# Nanobody mutations at the interface with a CENP-V/GFA domain-containing protein

The target was a CENP-V/GFA domain-containing protein from Dothideomycetes.

Target sequence: MAHPTLHGSCACGRNRYVVQIPPKDIQLAEILCDSTSASRQHSASPLTLWLRVPLTWYQSATFAQLPDEERPTILRTFISPFASHTRRQFCGYCGTQLTSWHERTREDAEHIQLTVGSLLDEDQEMLGQLGLLPSVDSSDEDTGAVDPMEGPSRPSRQVTRSGPHARGAPWFEEMVENSRLGRFKQQRGGHTYHDGSVKVEWEVVEWTEGDDADDEATSAGKRKAGELEAGDMEMRTV

Starting nanobody, numbered sequentially along the chain: QVQLQESGGGLVQAGGSLRLSCAASGNTEGLARMGWYRQAPGKEREFVAAISSDGYTSYADSVKGRFTISRDNAKNTVYLQMNSLKPEDTAVYYCASILDGYWGQGTQVTVSS

The two are predicted to dock like this:
Amino acid sequence: MAHPTLHGSCACGRNRYVVQIPPKDIQLAEILCDSTSASRQHSASPLTLWLRVPLTWYQSATFAQLPDEERPTILRTFISPFASHTRRQFCGYCGTQLTSWHERTREDAEHIQLTVGSLLDEDQEMLGQLGLLPSVDSSDEDTGAVDPMEGPSRPSRQVTRSGPHARGAPWFEEMVENSRLGRFKQQRGGHTYHDGSVKVEWEVVEWTEGDDADDEATSAGKRKAGELEAGDMEMRTV
Amino acid sequence: QVQLQESGGGLVQAGGSLRLSCAASGNTEGLARMGWYRQAPGKEREFVAAISSDGYTSYADSVKGRFTISRDNAKNTVYLQMNSLKPEDTAVYYCASILDGYWGQGTQVTVSS
């Protein structure tokens, strides 16, 4: 029986990992929402999402792109002087944050936290299939407590799309649209790689309050990103 | 640039003991969690034991009470004391630092009935 497997990579491809999930133990995996100050600073983001799994499910590899690259320069470890029991790993070349590991307790030492952002696009979608994402919101989970003055859900936010749909993290983009974060101007998209699977595209999404908010203003941003072709680079395992 | 070298394997009668060693060499500063894995013929590799740099240990249920993992940070060496060995413990035993992605070449342990 094949095990579900998640794959991760840094942006440049030098660091890759797999998470092999035993089918009967999927409940041991969880996604954590982390706004601690240390993670905020390390990731330069107010929020870090971690996939926390037993360490025995995790395997990593490094791939040199130039002949003199070595594993320690590719997979770098940061240990804060204020948190000597925590190791954070990142790519030494592209900076992608990959893992956080803690040894303060036995429980923590037996697990590893992996940035959800480093999972490959297909594996982003697999998170929902594995039941690791929160339930898609529905009024069923609101226990049916309905404010009579709260009619139909707010008018849908106007989404202006000016190019081909691109892949990013659709499950997260949906969560943002339904939250206060959706009130920020949105940029969404994915990448087209040299093999032609996905192009770099972008779109501007603006949230508006009214049903008839100026559709022309929100759709006037039709434009295409320039094509970005990933370079062919020789890679070797180190 | 870490090399992991296992030693101490061999043939032993059921009920006997062996002590495996894993010497780490190269740029070993700060190797955090070291562990032992084993693979019997025709089976997938399985976890045996691990120890963190702070000394927290973990064991597979099949070896609890019989195996003890320890480390000597000054020597960059991890040990697996295997007592009350059973024929089911027969396997190639690998030392690993999974967090950092390093594996040894393995040492054979054979337990005769």
């Amino acid at each position: 029986m094949a095990h579900p497997t998640l794959h991760g990579s840094c942006a440049c491809g030098r660091n890759r990992y797999v998470v092999q999930i035993p089918p009967k133990d999927i409940q041991l995996a969880e996604i954590l929402c982390d706004s601690t100050s240390a993670s905020r600073q390390h990731s330069a983001s107010p929020l870090t999402l971690w996939l926390r799994v037993p360490l025995t499910w995790y395997q990593s590899a490094t791939f040199a792109q130039l002949p003199d690259e070595e594993r320690p320069t590719i997979l770098r470890t940061f240990i804060s002087p204020f948190a000597s029991h925590t190791r954070r790993q990142f790519c030494g070349y592209c900076g992608t944050q990959l893992t956080s590991w803690h040894e303060r307790t036995r429980e923590d030492a037996e697990h590893i936290q992996l940035t959800v952002g480093s999972l490959l696009d297909e594996d982003q979608e697999m998170l929902g299939q594995l039941g690791l994402l929160p339930s898609v919101d529905s009024s069923d989970e609101d226990t049916g407590a309905v404010d009579p003055m709260e009619g139909p859900s707010r008018p849908s936010r106007q989404v202006t799309r000016s190019g081909p749909h691109a892949r990013g993290a659709p499950w997260f983009e949906e969560m943002v649209e339904n939250s206060r974060l959706g009130r920020f101007k949105q940029q969404r998209g994915g990448h087209t790689y040299h093999d032609g699977s996905v192009k770099v595209e972008w779109e501007v999404v603006e949230w508006t309050e009214g049903d008839d908010a100026d559709d022309e203003a929100t759709s006037a941003g039709k434009r295409k990103a320039g094509e970005l072709e990933a370079g062919d680079m020789e890679m070797r395992t180190v | 640039q870490v090399q992991l070298q296992e030693s101490g394997g061999g043939l032993v009668q059921a009920g006997g003991s062996l002590r495996l060693s894993c010497a780490a060499s190269g740029n070993t500063e700060g190797l955090a969690r070291m562990g032992w894995y084993r693979q019997a013929p025709g089976k997938e590799r399985e976890f045996v034991a691990a120890i963190s740099s702070d000394g927290y240990t973990s064991y597979a249920d099949s070896v609890k009470g019989r195996f003890t993992i320890s480390r000597d940070n000054a020597k960059n060496t991890v040990y697996l004391q295997m007592n009350s060995l059973k024929p089911e413990d027969t396997a190639v035993y690998y030392c690993a630092s999974i967090l950092d992605g390093y594996w040894g070449q393995g040492t054979q342990v054979t337990v005769s009935s």

All structures and effects on binding reported here came from computation, and none was measured experimentally.

## The CDR loops near target Arg87, Trp101 and Arg106

Y56E+T57E, in CDR2, was predicted to impair binding severely. Binder Tyr56 had lain against target Arg104, Thr105 and Arg106, while the binder's Thr57 backbone hydrogen-bonded to that Arg106. The mutant could not be placed reliably on the target. Losing the aromatic ring or adding two negative charges may have been responsible.

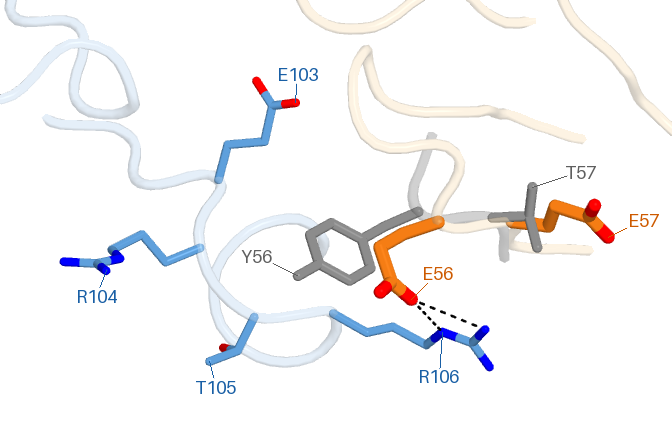
Y56E+T57E beside target Arg104, Thr105 and Arg106, with old side chains in gray, new ones in orange and target residues in blue. Each close-up shows one of several predicted models, with close polar atoms joined by dashes; the description keeps to bonds found in a majority of the models.

A32D+D54H left predicted affinity about the same and was not kept. In CDR1, Ala32 had touched target Arg87 and Trp101, whereas Asp32 retained only Trp101. In CDR2, His54 lost the hydrogen bonds of Asp54 to target His85 and Glu103. New framework contacts with target Gln20 and Gln59 may have compensated.

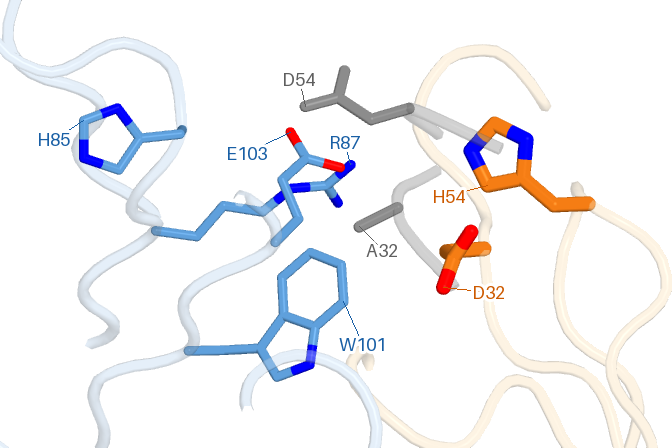
A32D+D54H with target His85, Arg87, Trp101 and Glu103.

With N27V+S52W, predicted affinity fell sharply. Binder Asn27 had made no stable contact, and binder Ser52 had only grazed target Trp101, Glu103 and Ala109. No dependable binding mode emerged, perhaps because tryptophan was too bulky there, although its effect was not isolated.

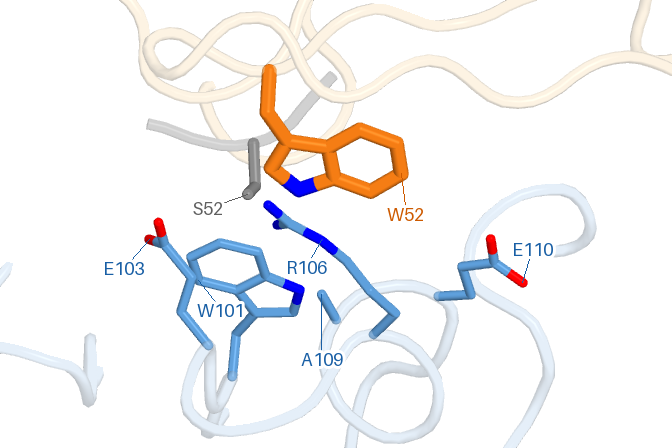
S52W among target Trp101, Glu103, Ala109 and Glu110.

N27I was predicted to be neutral and was set aside. Neither asparagine nor isoleucine at this CDR1 position engaged the target steadily, which made the tryptophan the likelier cause of the preceding result.

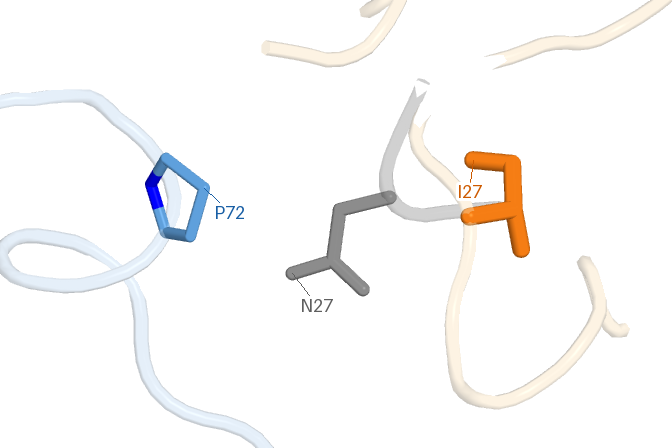
N27I with target Pro72.

A32W made little difference to predicted binding and was not adopted. Like alanine, the tryptophan met target Arg87 and Trp101, and it also reached Ile79. The site evidently had room for a large ring, but the added contact brought no clear benefit.

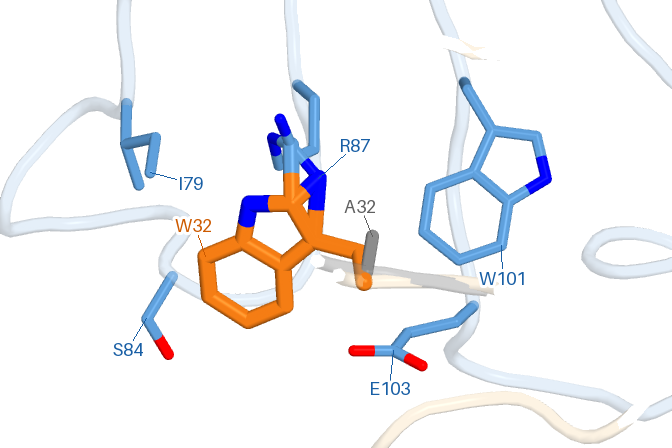
A32W near target Ile79, Arg87 and Trp101.

R33L+G101K was predicted to be strongly deleterious, so the starting nanobody remained the best design so far. Arg33 in CDR1 had rested against target Leu55, Trp101 and Glu110 and hydrogen-bonded to the Ala109 backbone. Gly101 in CDR3 had lightly touched target Ser60 and Arg71. The mutant gave no trustworthy complex. A lysine near that arginine could cause crowding or charge repulsion, but either mutation might have been responsible.

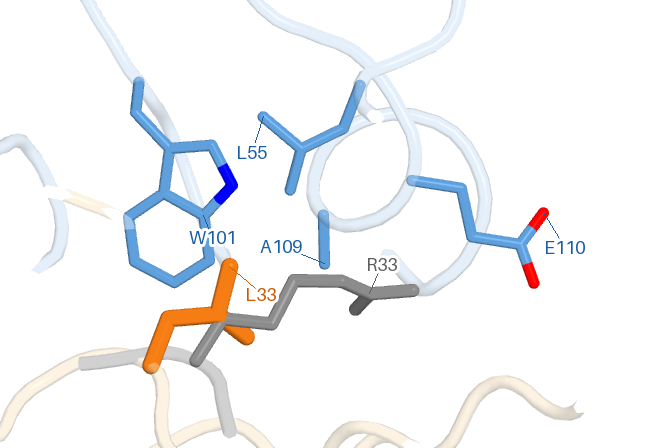
R33L with target Leu55, Trp101, Ala109 and Glu110.

## CDR1 and CDR2 around target Leu55

G30A+S52L was predicted to improve binding and became the best design so far. Binder Ala30 lost the backbone hydrogen bond of Gly30 to target Arg87. Binder Leu52, like the serine before it, made only glancing contacts, now with target Leu55, Ala109 and Glu110. The nanobody shifted, forming a salt bridge from its Glu29 to target Arg87 and bringing its Tyr37 against target Gln59. The gain may have reflected this repositioning and could not be assigned to either mutation.

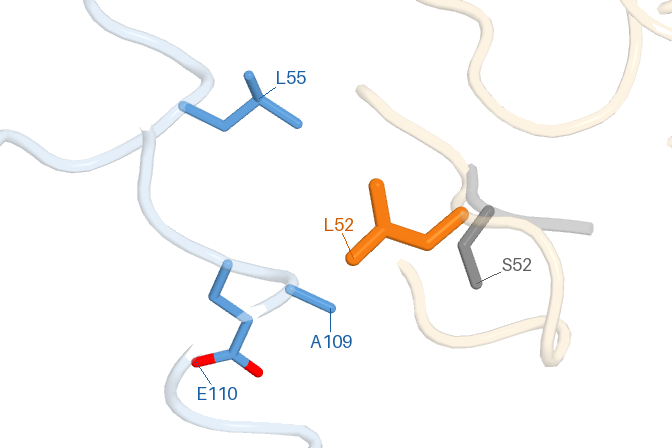
S52L near target Leu55, Ala109 and Glu110, with the previous binder superimposed on the new pose.

Adding R33T raised predicted affinity further, and the mutation was retained. In the shifted complex, binder Arg33 had touched target Trp101 but lay close to the positively charged target Arg87. The small, uncharged threonine sat against target Leu55, probably relieving that repulsion. The binder's Glu29 salt bridge disappeared, but its Ala30 backbone bonded to target Arg87 and its Tyr37 to the backbone of target Thr56.

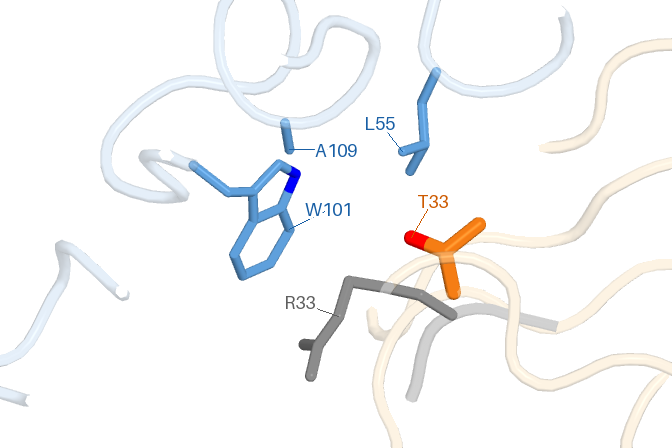
R33T near target Leu55, Trp101 and Ala109, with the previous binder superimposed on the new pose.

A30I+T33V was predicted to be deleterious and was dropped. Binder Ile30 preserved the backbone bond to target Arg87, and binder Val33 contacted target Trp101 as well as Leu55. However, the hydrogen bond from binder Tyr37 to target Thr56 was lost, which may have outweighed the extra hydrophobic contact.

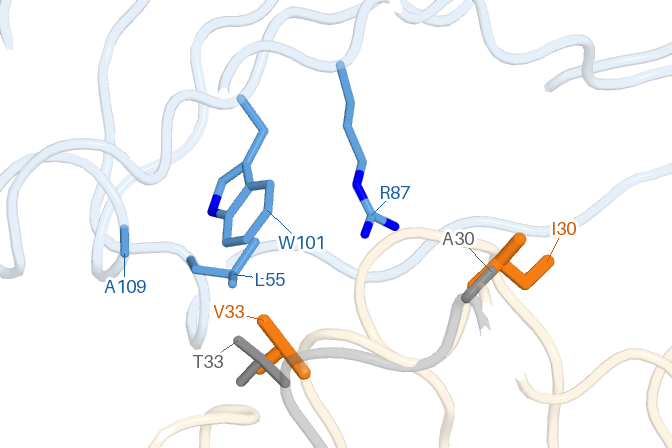
A30I+T33V with target Leu55, Arg87, Trp101 and Ala109.

## CDR3 and target Arg71

Predicted affinity rose with A30G+Y102A, which became the best design so far. The binder's restored Gly30 kept the backbone bond to target Arg87, and Ala102 in CDR3 touched target Arg71 as the tyrosine had. Hydrogen bonds from binder Asp100 to target Gln89 and from binder Gly101 to target Arg71 were lost, while binder Gln1 and Val2 gained bonds to that arginine. Removing the ring may have let the N-terminus approach, although neither mutation was tested alone.

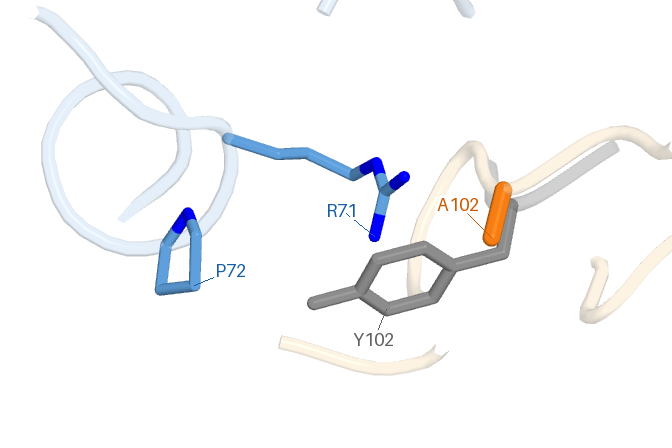
Y102A beside target Arg71 and Pro72.

D100L was predicted to be neutral and was not carried forward. Aspartate at this CDR3 position had only brushed target Arg71 and Leu75, and leucine did likewise while also skimming Gln89. With so little contact, exchanging charge for hydrophobicity apparently mattered little.

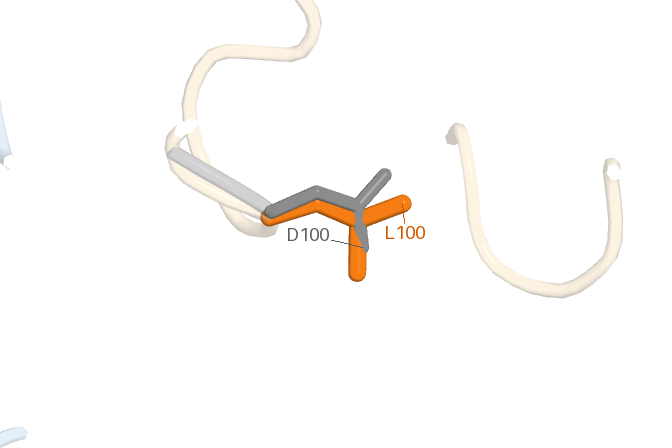
D100L, with no target residue near enough to be drawn.

Y56F+G101L caused a large fall in predicted affinity and was rejected. Binder Tyr56 had lain against target Arg106 and Glu110, and binder Gly101 had just reached target Ser60 and Arg71. The mutant had no reliable placement. Both mutants that replaced Gly101 behaved this way, suggesting little room for a large side chain, but each carried a second mutation, here the loss of the tyrosine hydroxyl.

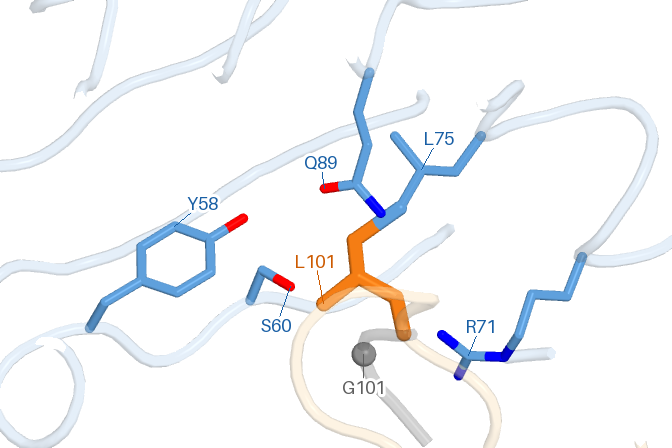
G101L among target Tyr58, Ser60, Arg71, Leu75 and Gln89.

L52S+A102Y, which restored two starting residues, was predicted to impair binding and was not kept. Binder Leu52 had by now settled against target Glu110, whereas serine made no lasting contact, and the salt bridge from binder Asp54 to target Arg106 disappeared. Binder Tyr102 still touched target Arg71, but the N-terminal hydrogen bonds were lost, consistent with the ring obstructing them.

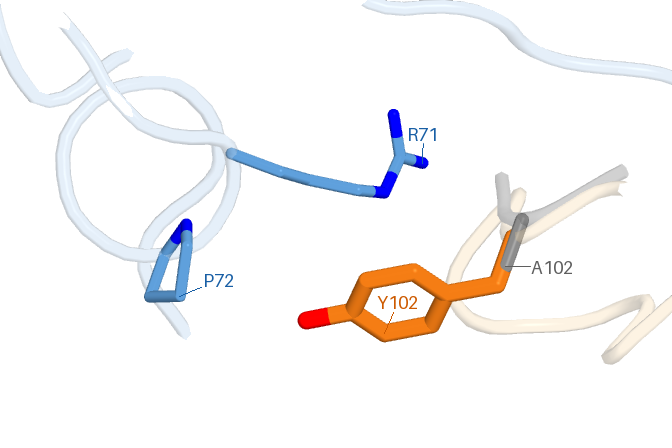
A102Y beside target Arg71 and Pro72.

## CDR2 and target Arg106 and Glu110

Y56Q lowered predicted affinity relative to the best design so far and was discarded. Glutamine kept the tyrosine's contacts with target Arg106 and Glu110 and added hydrogen bonds to both, while binder Gly30 lost its bond to target Arg87. A broad ring may suit these long side chains better than a flexible amide, whose hydrogen bonds must compete with water.

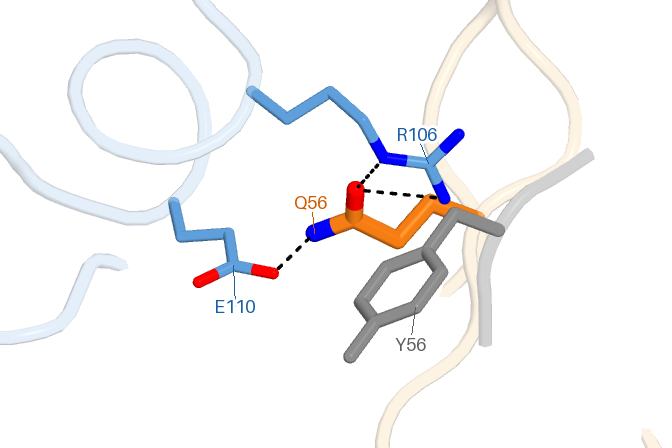
Y56Q with target Arg106 and Glu110.

S58Y was predicted to be deleterious and was not retained. Binder Ser58 had scarcely reached target Thr56, whereas the tyrosine lay against target Glu110 and hydrogen-bonded to it. Binder Tyr56 lost its own contact with that glutamate, suggesting that the two rings competed for one surface.

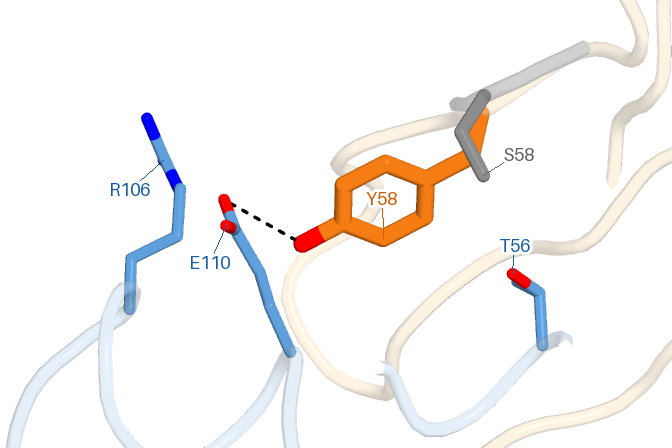
S58Y with target Thr56, Arg106 and Glu110.

## The whole interface

The best design overall differed from the start by R33T+S52L+Y102A, position 30 having returned to glycine. It was predicted to bind far better than the starting nanobody, and its interface was modelled with confidence.

Final design: QVQLQESGGGLVQAGGSLRLSCAASGNTEGLATMGWYRQAPGKEREFVAAILSDGYTSYADSVKGRFTISRDNAKNTVYLQMNSLKPEDTAVYYCASILDGAWGQGTQVTVSS

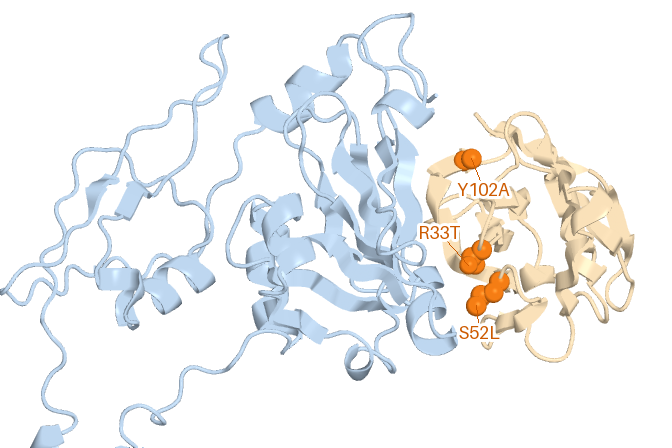
The final complex, with the target in pale blue, the binder in pale orange and the side chains of R33T+S52L+Y102A as orange spheres.

The predictions favored a binder that covered the target's hydrophobic Leu55 with Thr33 and Ile98, and the target's Trp101 with Ala32 and Leu99. At binder position 33, small, uncharged threonine was preferred to arginine. In CDR2, aliphatic Leu52, acidic Asp54 and aromatic Tyr56 engaged target Arg106 and Glu110. Small binder residues appeared to suit positions 101 and 102, leaving target Arg71 accessible to the N-terminus. Backbone hydrogen bonds joined binder Gly30 and Leu99 to target Arg87 and Gln89, respectively. Framework Tyr37, Glu44, Arg45, Phe47, Asp61 and Trp103 extended the interface but were never varied.

The predictions disfavored glutamine at binder position 56 and tyrosine at 58, despite their added hydrogen bonds. Less certainly, because the evidence came from double mutants, they also disfavored tryptophan at 52, large residues at 101, glutamates at 56 and 57, and isoleucine at 30 with valine at 33. The substitutions tried at 27, 32 and 100 offered no predicted gain.